Designing a Minibinder for a Bacterial DUF4864 Protein

The target is a bacterial DUF4864 domain-containing protein, or possibly one domain of it.

Target sequence: MRYYHGLHRYVLNGIFGMITCLLSMAASATDLVRPDPSIAPEEVVAIQLMGLKHNDLVERDYGIRQTWSFAHPQNRKITGPFPRFRMMLKGPGYAALLNHKSHSIQTGSRAASGLTSDGEAWRQFDVLMETNNGEILYFSWVVQKVASGQFKDCWMTVGVSAPRPAGQSG

Starting binder, 86 residues: MKNISKETIRKTLKKLLELEEDPEIARKIREFFESAEEAYEKGDKEAFEVASVGAAFIANQSKNPEVKEIEKELGRAMAKFFSQNQ

Modelled complex:
Amino acid sequence: MRYYHGLHRYVLNGIFGMITCLLSMAASATDLVRPDPSIAPEEVVAIQLMGLKHNDLVERDYGIRQTWSFAHPQNRKITGPFPRFRMMLKGPGYAALLNHKSHSIQTGSRAASGLTSDGEAWRQFDVLMETNNGEILYFSWVVQKVASGQFKDCWMTVGVSAPRPAGQSG
Amino acid sequence: MKNISKETIRKTLKKLLELEEDPEIARKIREFFESAEEAYEKGDKEAFEVASVGAAFIANQSKNPEVKEIEKELGRAMAKFFSQNQ
């Protein structure tokens, strides 16, 4: 009779399933903007915000993947692996980033800079955001210049604050 | 990276469409591009952004390296442009 009694058939089905899964994943991949030393720190934040604003425009979760691509190595140790990071961004507080209505990166006197204890340069930007629910929020977005390794001299995100309601004094 | 204008965005999207060799990708770029042109004519800033970004995201799927390179530069410039002109 057939050599394929239960075991051989399962092996063939498993191989087929893996191939089909891999092909499906490859068919949906859009190239991301990757960390590069030529990308200024404000530009790194702008790229992530544009991705998050249009998170589901062409591909599902594009902005989440774009944001992950700029996650500083130390941040990835805390927030990773990617499936956990994705769940975090879809959770309370950070879901406001996804498909938001508009944003503005605050520069000049509203921005801060400095060095870490390990000598990495950092920049902080306040981001004013109107969410898809009409809320006006501030986020504090912090990027650090990677000192060594694969991403040396690239600006990458080390943190995004919990949202704060926007207010205007004066 | 310098600020760009809506006109520069429109010209670049048209260039991407003209360079694209894959008929299916070109069709999708064209749909977004035509929506961007309509939004530009009407002065609809939100619709212009959505359509322009959509066209660029589709162009990023191209297998033509010239299209991909132009799109990557455009995407970076648009990120800055739309973050400052909201």
């Amino acid at each position: 009779m057939r050599y394929y009694h239960g075991l051989h058939r399962y092996v063939l089905n498993g191989i087929f399933g893996m191939i089909t899964c891999l092909l499906s994943m490859a068919a949906s991949a859009t190239d991301l903007v990757r960390p590069d030393p030529s990308i200024a720190p404000e530009e790194v934040v702008a790229i992530q915000l544009m991705g998050l604003k249009h998170n589901d425009l062409v591909e599902r979760d594009y902005g989440i993947r774009q944001t992950w691509s700029f996650a500083h190595p130390q941040n990835r140790k805390i927030t990773g692996p990617f499936p956990r990071f994705r769940m975090m961004l879809k959770g309370p507080g950070y879901a406001a980033l996804l498909n938001h209505k508009s944003h503005s990166i605050q520069t000049g006197s509203r921005a801060a800079s400095g060095l870490t204890s390990d000598g990495e340069a950092w920049r902080q930007f306040d981001v004013l955001m109107e969410t898809n629910n009409g809320e006006i929020l501030y986020f504090s977005w912090v990027v650090q210049k990677v000192a060594s390794g694969q991403f040396k001299d690239c600006w990458m995100t080390v943190g995004v604050s919990a949202p704060r309601p926007a207010g205007q004094s004066g | 990276m310098k600020n760009i204008s809506k006109e520069t965005i429109r010209k670049t999207l048209k260039k991407l469409l003209e360079l694209e060799e894959d008929p299916e990708i070109a069709r999708k770029i064209r749909e977004f591009f035509e929506s961007a042109e309509e939004a530009y004519e009407k002065g609809d800033k939100e619709a212009f952004e959505v359509a322009s970004v959509g066209a660029a995201f589709i162009a990023n799927q191209s297998k033509n390296p010239e299209v991909k390179e132009i799109e990557k530069e455009l995407g970076r410039a648009m990120a800055k442009f739309f973050s400052q002109n909201q």

The site on the target combines helical residues such as E43, M50 and K53, a strand carrying H103 and I105, and loop residues including T30, D31, H54 and L57 to E59. Every structure and outcome here comes from computation, and no affinity has been measured. Each round mutates the running best, initially the starting binder, and is compared with it.

Problem. What does F32Y, in the binder's second helix, do?

Solution. Predicted affinity is about level, so F32 stays. Either ring rests against target V58, and the added hydroxyl finds no evident partner. Elsewhere, binder V53 loses target M50, and binder Q61 loses its hydrogen bond to target E59.

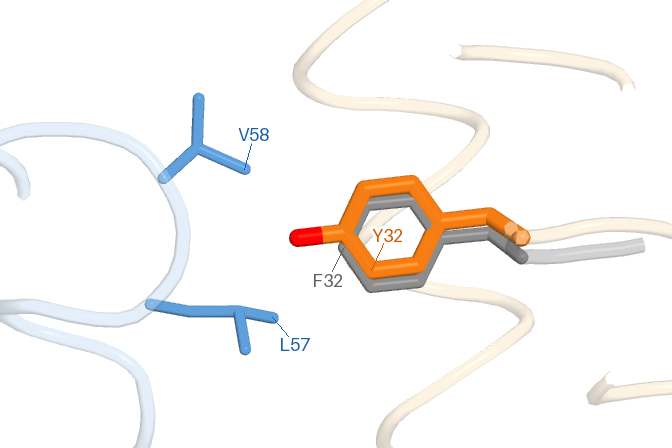
F32Y near target L57 and V58, with the old side chain gray, the new one orange and target residues blue. Each close-up shows one of several predicted models, with close polar atoms joined by dashes; some don't hold up in repeat predictions, and the text doesn't count them.

Problem. How does E49I, in the third helix, fare?

Solution. It scores far below the running best and is dropped. The glutamate lies against target K53 and H54, forming a salt bridge with the lysine and a hydrogen bond with the histidine. Isoleucine can make neither bond, which may explain why no reliable pose emerges.

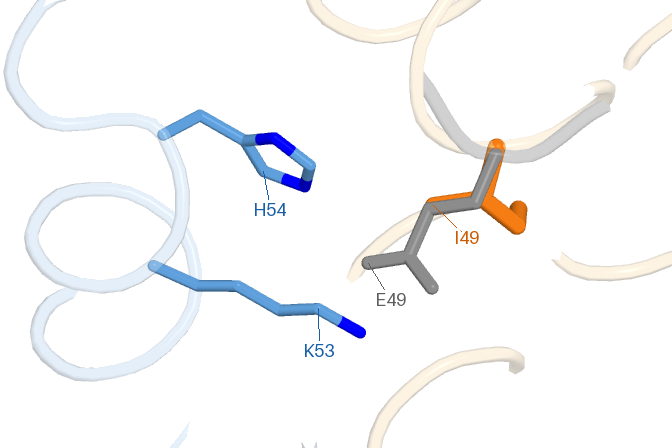
E49I laid onto the earlier pose, beside target K53 and H54.

Problem. What about Q61M, further along that helix?

Solution. The modelled interaction gets weaker, and Q61 is retained. Glutamine hydrogen-bonds to target T30 and E59, whereas methionine merely touches them. These polar neighbors seem to need a bonding partner.

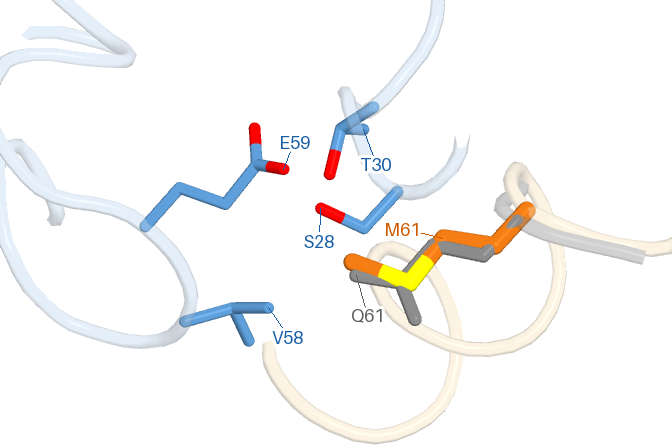
Q61M among target S28, T30, V58 and E59.

Problem. Where does R76H, in the fourth helix, leave us?

Solution. Predicted affinity falls sharply, so R76 remains. Arginine lies along target I39 and E43 and forms a salt bridge with E43. Histidine, shorter and usually neutral, probably cannot replace that pairing, and the variant has no dependable placement.

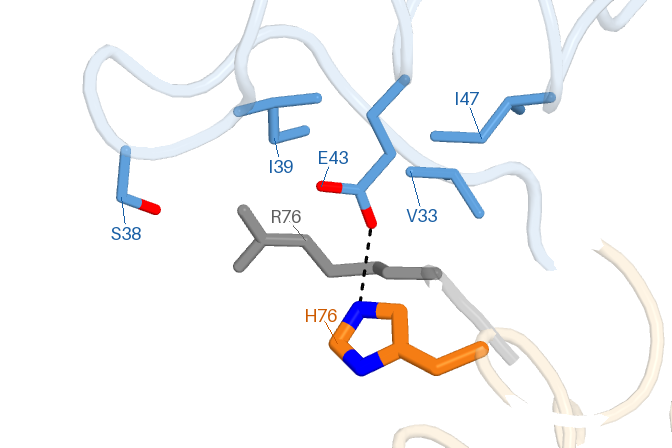
R76H near target S38, I39 and E43.

Problem. What follows from N60A in the third helix with M78V in the fourth?

Solution. The pair comes out far behind in the prediction and is discarded. Binder N60 contacts target T30 and D31, hydrogen-bonding to the D31 backbone, while binder M78 only grazes target M50. Alanine's side chain cannot make that bond, and valine suits helices less than methionine. With the pose uncertain, neither mutation can be singled out.

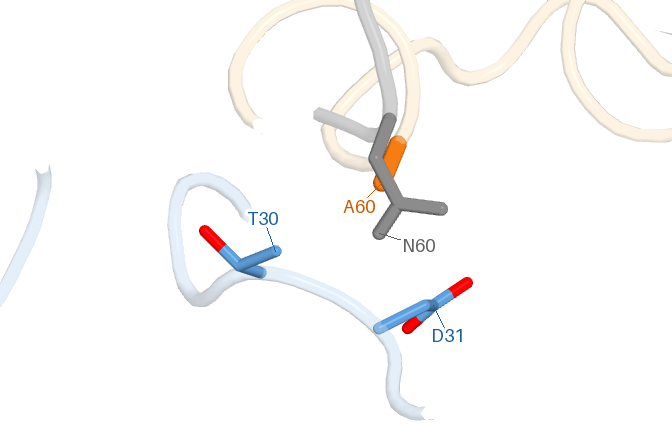
N60A beside target T30 and D31.

Problem. Now take A36M in the second helix and V50I in the third. What happens?

Solution. The modelled interaction gets much weaker, and neither is kept. Binder A36 has no consistent target contact, while binder V50 sits against target L57. Both side chains grow, so crowding is possible, but without a trustworthy pose the cause stays open.

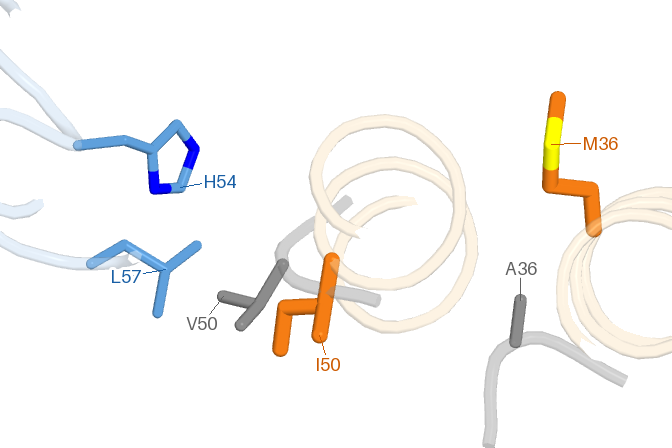
V50I and A36M, with target H54 and L57.

Problem. How do G54M and F57T, both in the third helix, compare?

Solution. They score far below the running best, which stands. Methionine presses against target L57 and V58, which glycine scarcely reaches. Threonine keeps target V58 but loses the phenylalanine's contacts with H54 and Y62. The binder shifts: its E49 and F82 gain target M50, its V53 loses M50, and its F32 and I58 lose V58. Added bulk, the missing ring, or both may unsettle the fit.

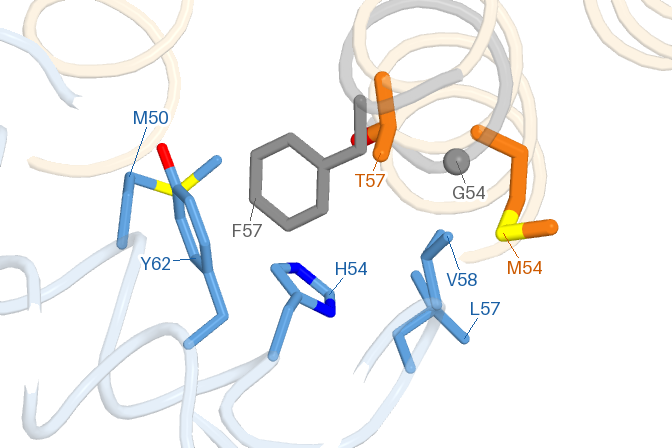
F57T and G54M near target H54, L57, V58 and Y62.

Problem. What does K80Q do in the fourth helix?

Solution. Predicted affinity falls steeply, leaving K80 in place. The lysine only brushes target A46, so direct contacts do not explain why the variant lacks a convincing pose. Its positive charge might matter near target E43, but that is conjecture.

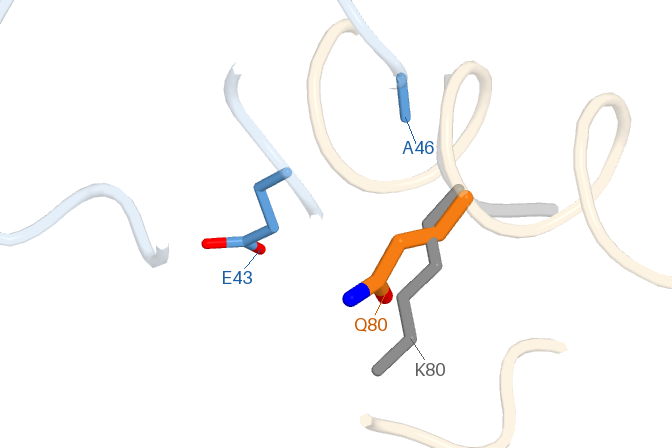
K80Q near target E43 and A46.

Problem. Back in the third helix, what comes of Q61R?

Solution. Predicted affinity rises, and this becomes the running best. Arginine keeps a hydrogen bond to target T30 and replaces the one to E59 with a salt bridge. It also touches target S28 and hydrogen-bonds to the V58 backbone. Together with the methionine result, this suggests the loops favor a long, positive hydrogen-bond donor.

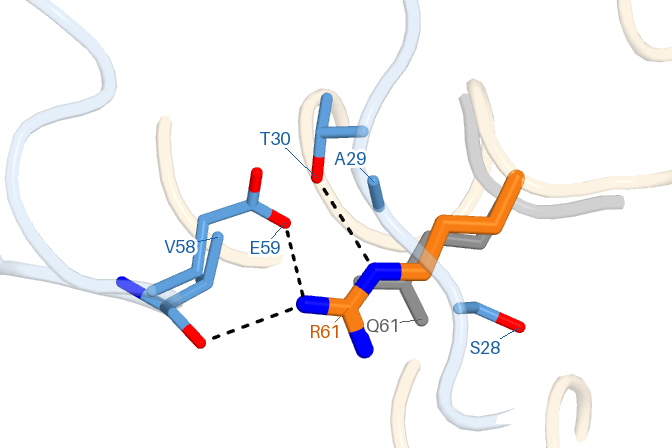
Q61R among target S28, T30, V58 and E59.

Problem. With R61 in place, how do K80H and S83T in the fourth helix fare?

Solution. The modelled interaction gets far weaker, and both are set aside. Histidine loses the lysine's faint contact with target A46. Threonine touches target H103 without the serine's hydrogen bond, perhaps because branching misdirects its hydroxyl. Binder F57 gains target G51, but binder E49 loses its packing against K53, and binder N60 loses T30 and its bond to the D31 backbone. Either mutation could be responsible.

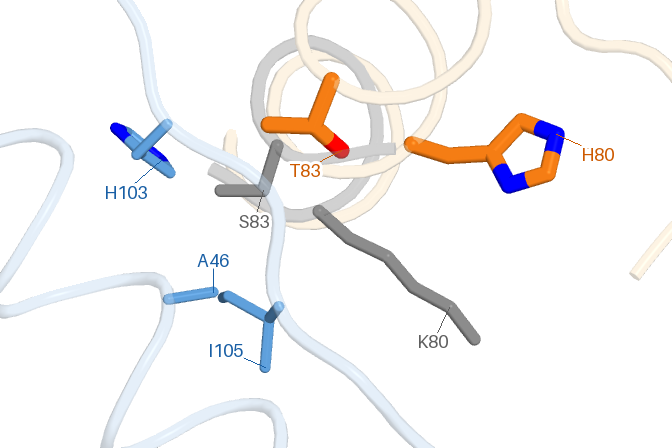
S83T and K80H, with target A46, H103 and I105.

Problem. What if the third helix takes E49A and G54F?

Solution. This variant lands far behind in the prediction and is not kept. The binder adopts a different pose. Alanine gives up the glutamate's bonds to target K53 and H54, while phenylalanine meets target Y62, where glycine only skimmed L57 and V58. The lost charge, the new bulk, or both could drive the move.

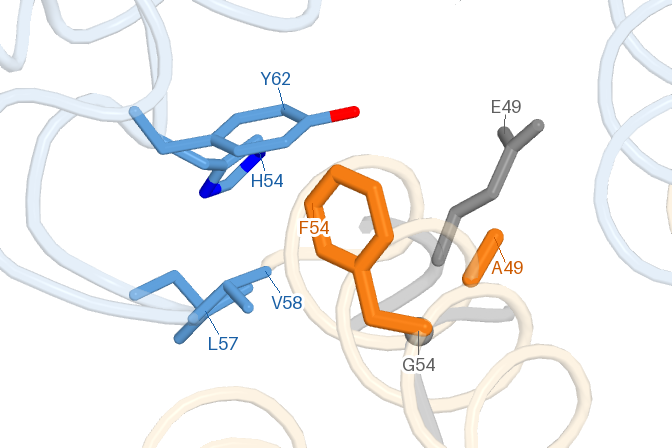
G54F and E49A with the old binder laid onto the new pose, near target H54, L57, V58 and Y62.

Problem. What is the effect of F57L, in the same helix?

Solution. Predicted affinity hardly moves, and F57 stays. Leucine still meets target V58 and Y62, though the contact with H54 and a backbone hydrogen bond to T30 disappear. Binder R61 also loses target S28. A sizable hydrophobic side chain appears sufficient here, even without a ring.

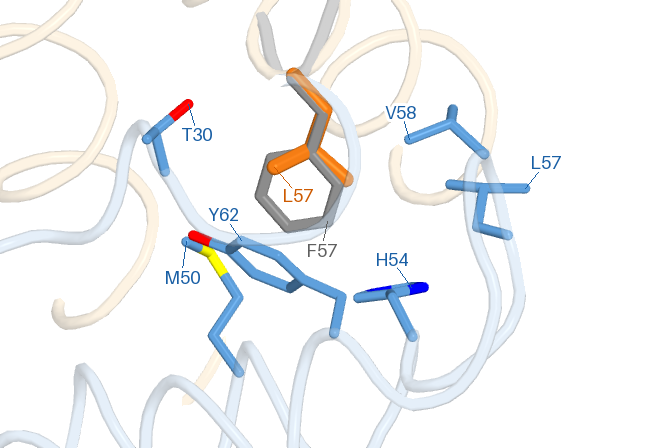
F57L near target T30, H54, V58 and Y62.

Problem. How about E49G in the third helix with S83A in the fourth?

Solution. The pair scores far below the running best and is abandoned, with no credible pose. Glycine removes the bonds to target K53 and H54 and can loosen a helix, while alanine removes the hydroxyl that bonds to target H103. The earlier E49I result suggests losing the glutamate could suffice, so the cost of S83A is unknown.

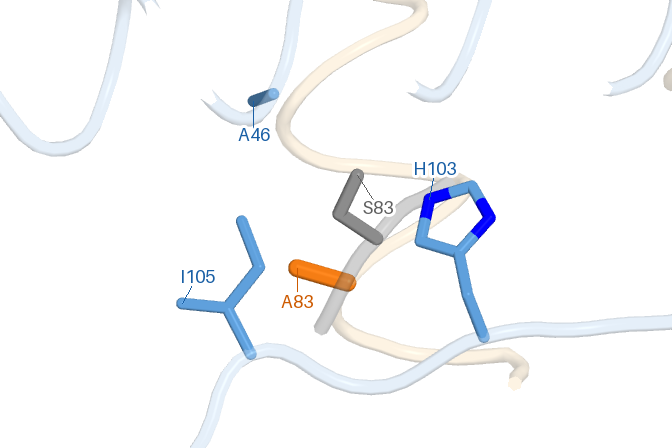
S83A laid onto the earlier pose, near target A46, H103 and I105.

Problem. What do V50T and N60A do together in the third helix?

Solution. They come out ahead in the prediction, and both join R61 in the running best. Threonine, shaped much like valine, still rests on target L57. Alanine keeps target D31 but gives up T30 and the backbone hydrogen bond. Binder F32 gains target L57, and binder R76 gains a hydrogen bond to S38. Meanwhile binder V53 loses target L57, and binder R61 loses S28 and its bond to T30.

A small resettling may account for the gain, but neither mutation can claim it alone. N60A fared badly alongside M78V, before R61 was present, so a paired result is a poor verdict on either member.

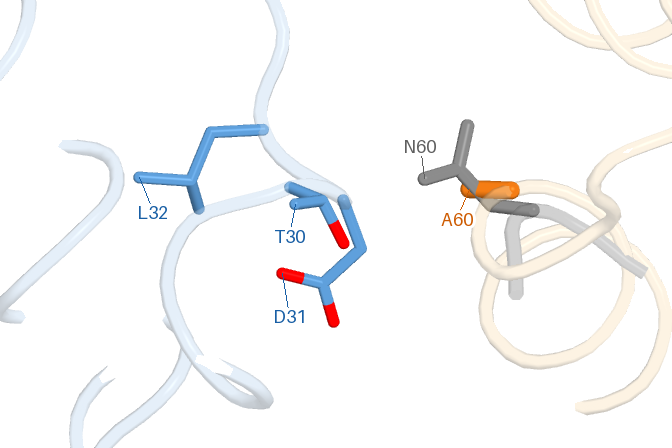
N60A beside target T30, D31 and L32.

Problem. What does E49K do to this design's third helix?

Solution. Predicted affinity falls a long way, and E49 is retained. Lysine puts a positive charge where glutamate pairs with target K53 and bonds to H54, and no secure pose results. Repulsion may contribute, but neutral isoleucine also fares badly, so losing the glutamate's bonds is the likelier common cause.

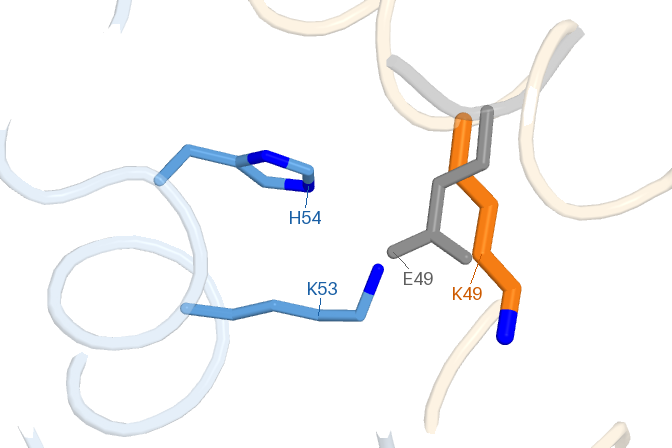
E49K beside target K53 and H54.

Problem. And F32V in the second helix with S83D in the fourth?

Solution. The modelled interaction gets much weaker, so neither is adopted. Binder F32 covers target L57 and V58, which valine may be too short to reach. Binder S83 bonds to target H103 and touches I105, a hydrophobic neighbor that may disfavor aspartate. The pose is too uncertain to divide the blame.

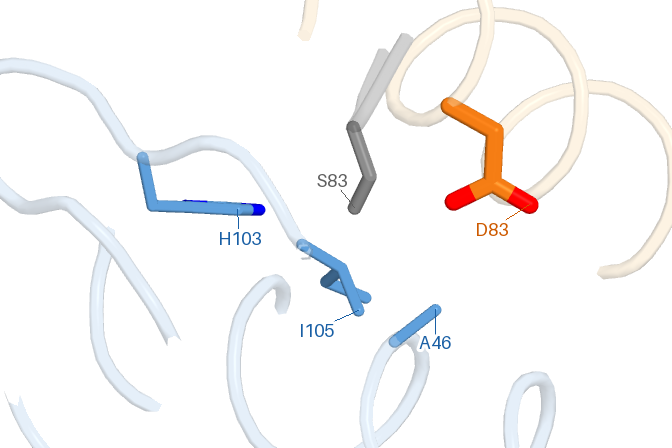
S83D laid onto the earlier pose, near target A46, H103 and I105.

The overall best carries V50T, N60A and Q61R. Its predicted affinity is far above that of the start, and its interface is modelled with confidence.

Final sequence: MKNISKETIRKTLKKLLELEEDPEIARKIREFFESAEEAYEKGDKEAFETASVGAAFIAARSKNPEVKEIEKELGRAMAKFFSQNQ

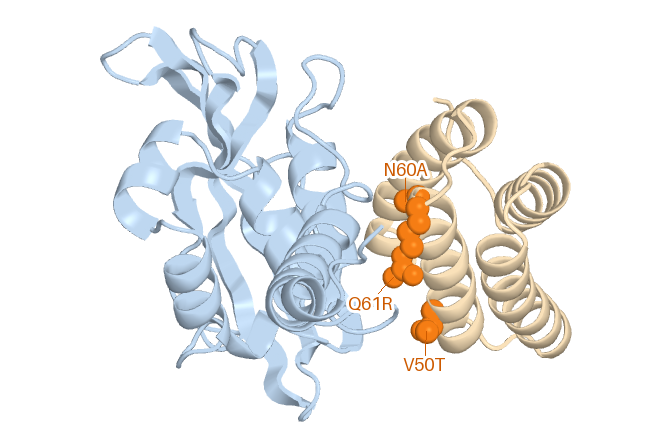
The final complex, with the target pale blue, the binder pale orange and side chains that differ from the start as orange spheres.

What does this target want? The predictions favor complementary charges: binder E49 facing target K53 and H54, binder R61 reaching E59 and the V58 backbone, and binder R76 pairing with E43 and bonding to S38. They also favor keeping binder K80, for unclear reasons.

Hydrophobic packing accompanies these bonds. Binder F32, F57 and I58 gather around target V58, with tyrosine tolerated at 32 and leucine at 57. Binder V53 and A79 meet target M50, though neither is varied here. Binder T50 against target L57 and A60 against D31 are favored as a pair, while binder S83 and Q86 hydrogen-bond to target H103 and K53, respectively.

The predictions argue against removing the acid at binder position 49, putting histidine at 76, or using a nonpolar side chain at 61. Bulk at 54, small side chains at 32 or 57, and replacements for S83 also look risky, although that evidence comes only from paired mutations.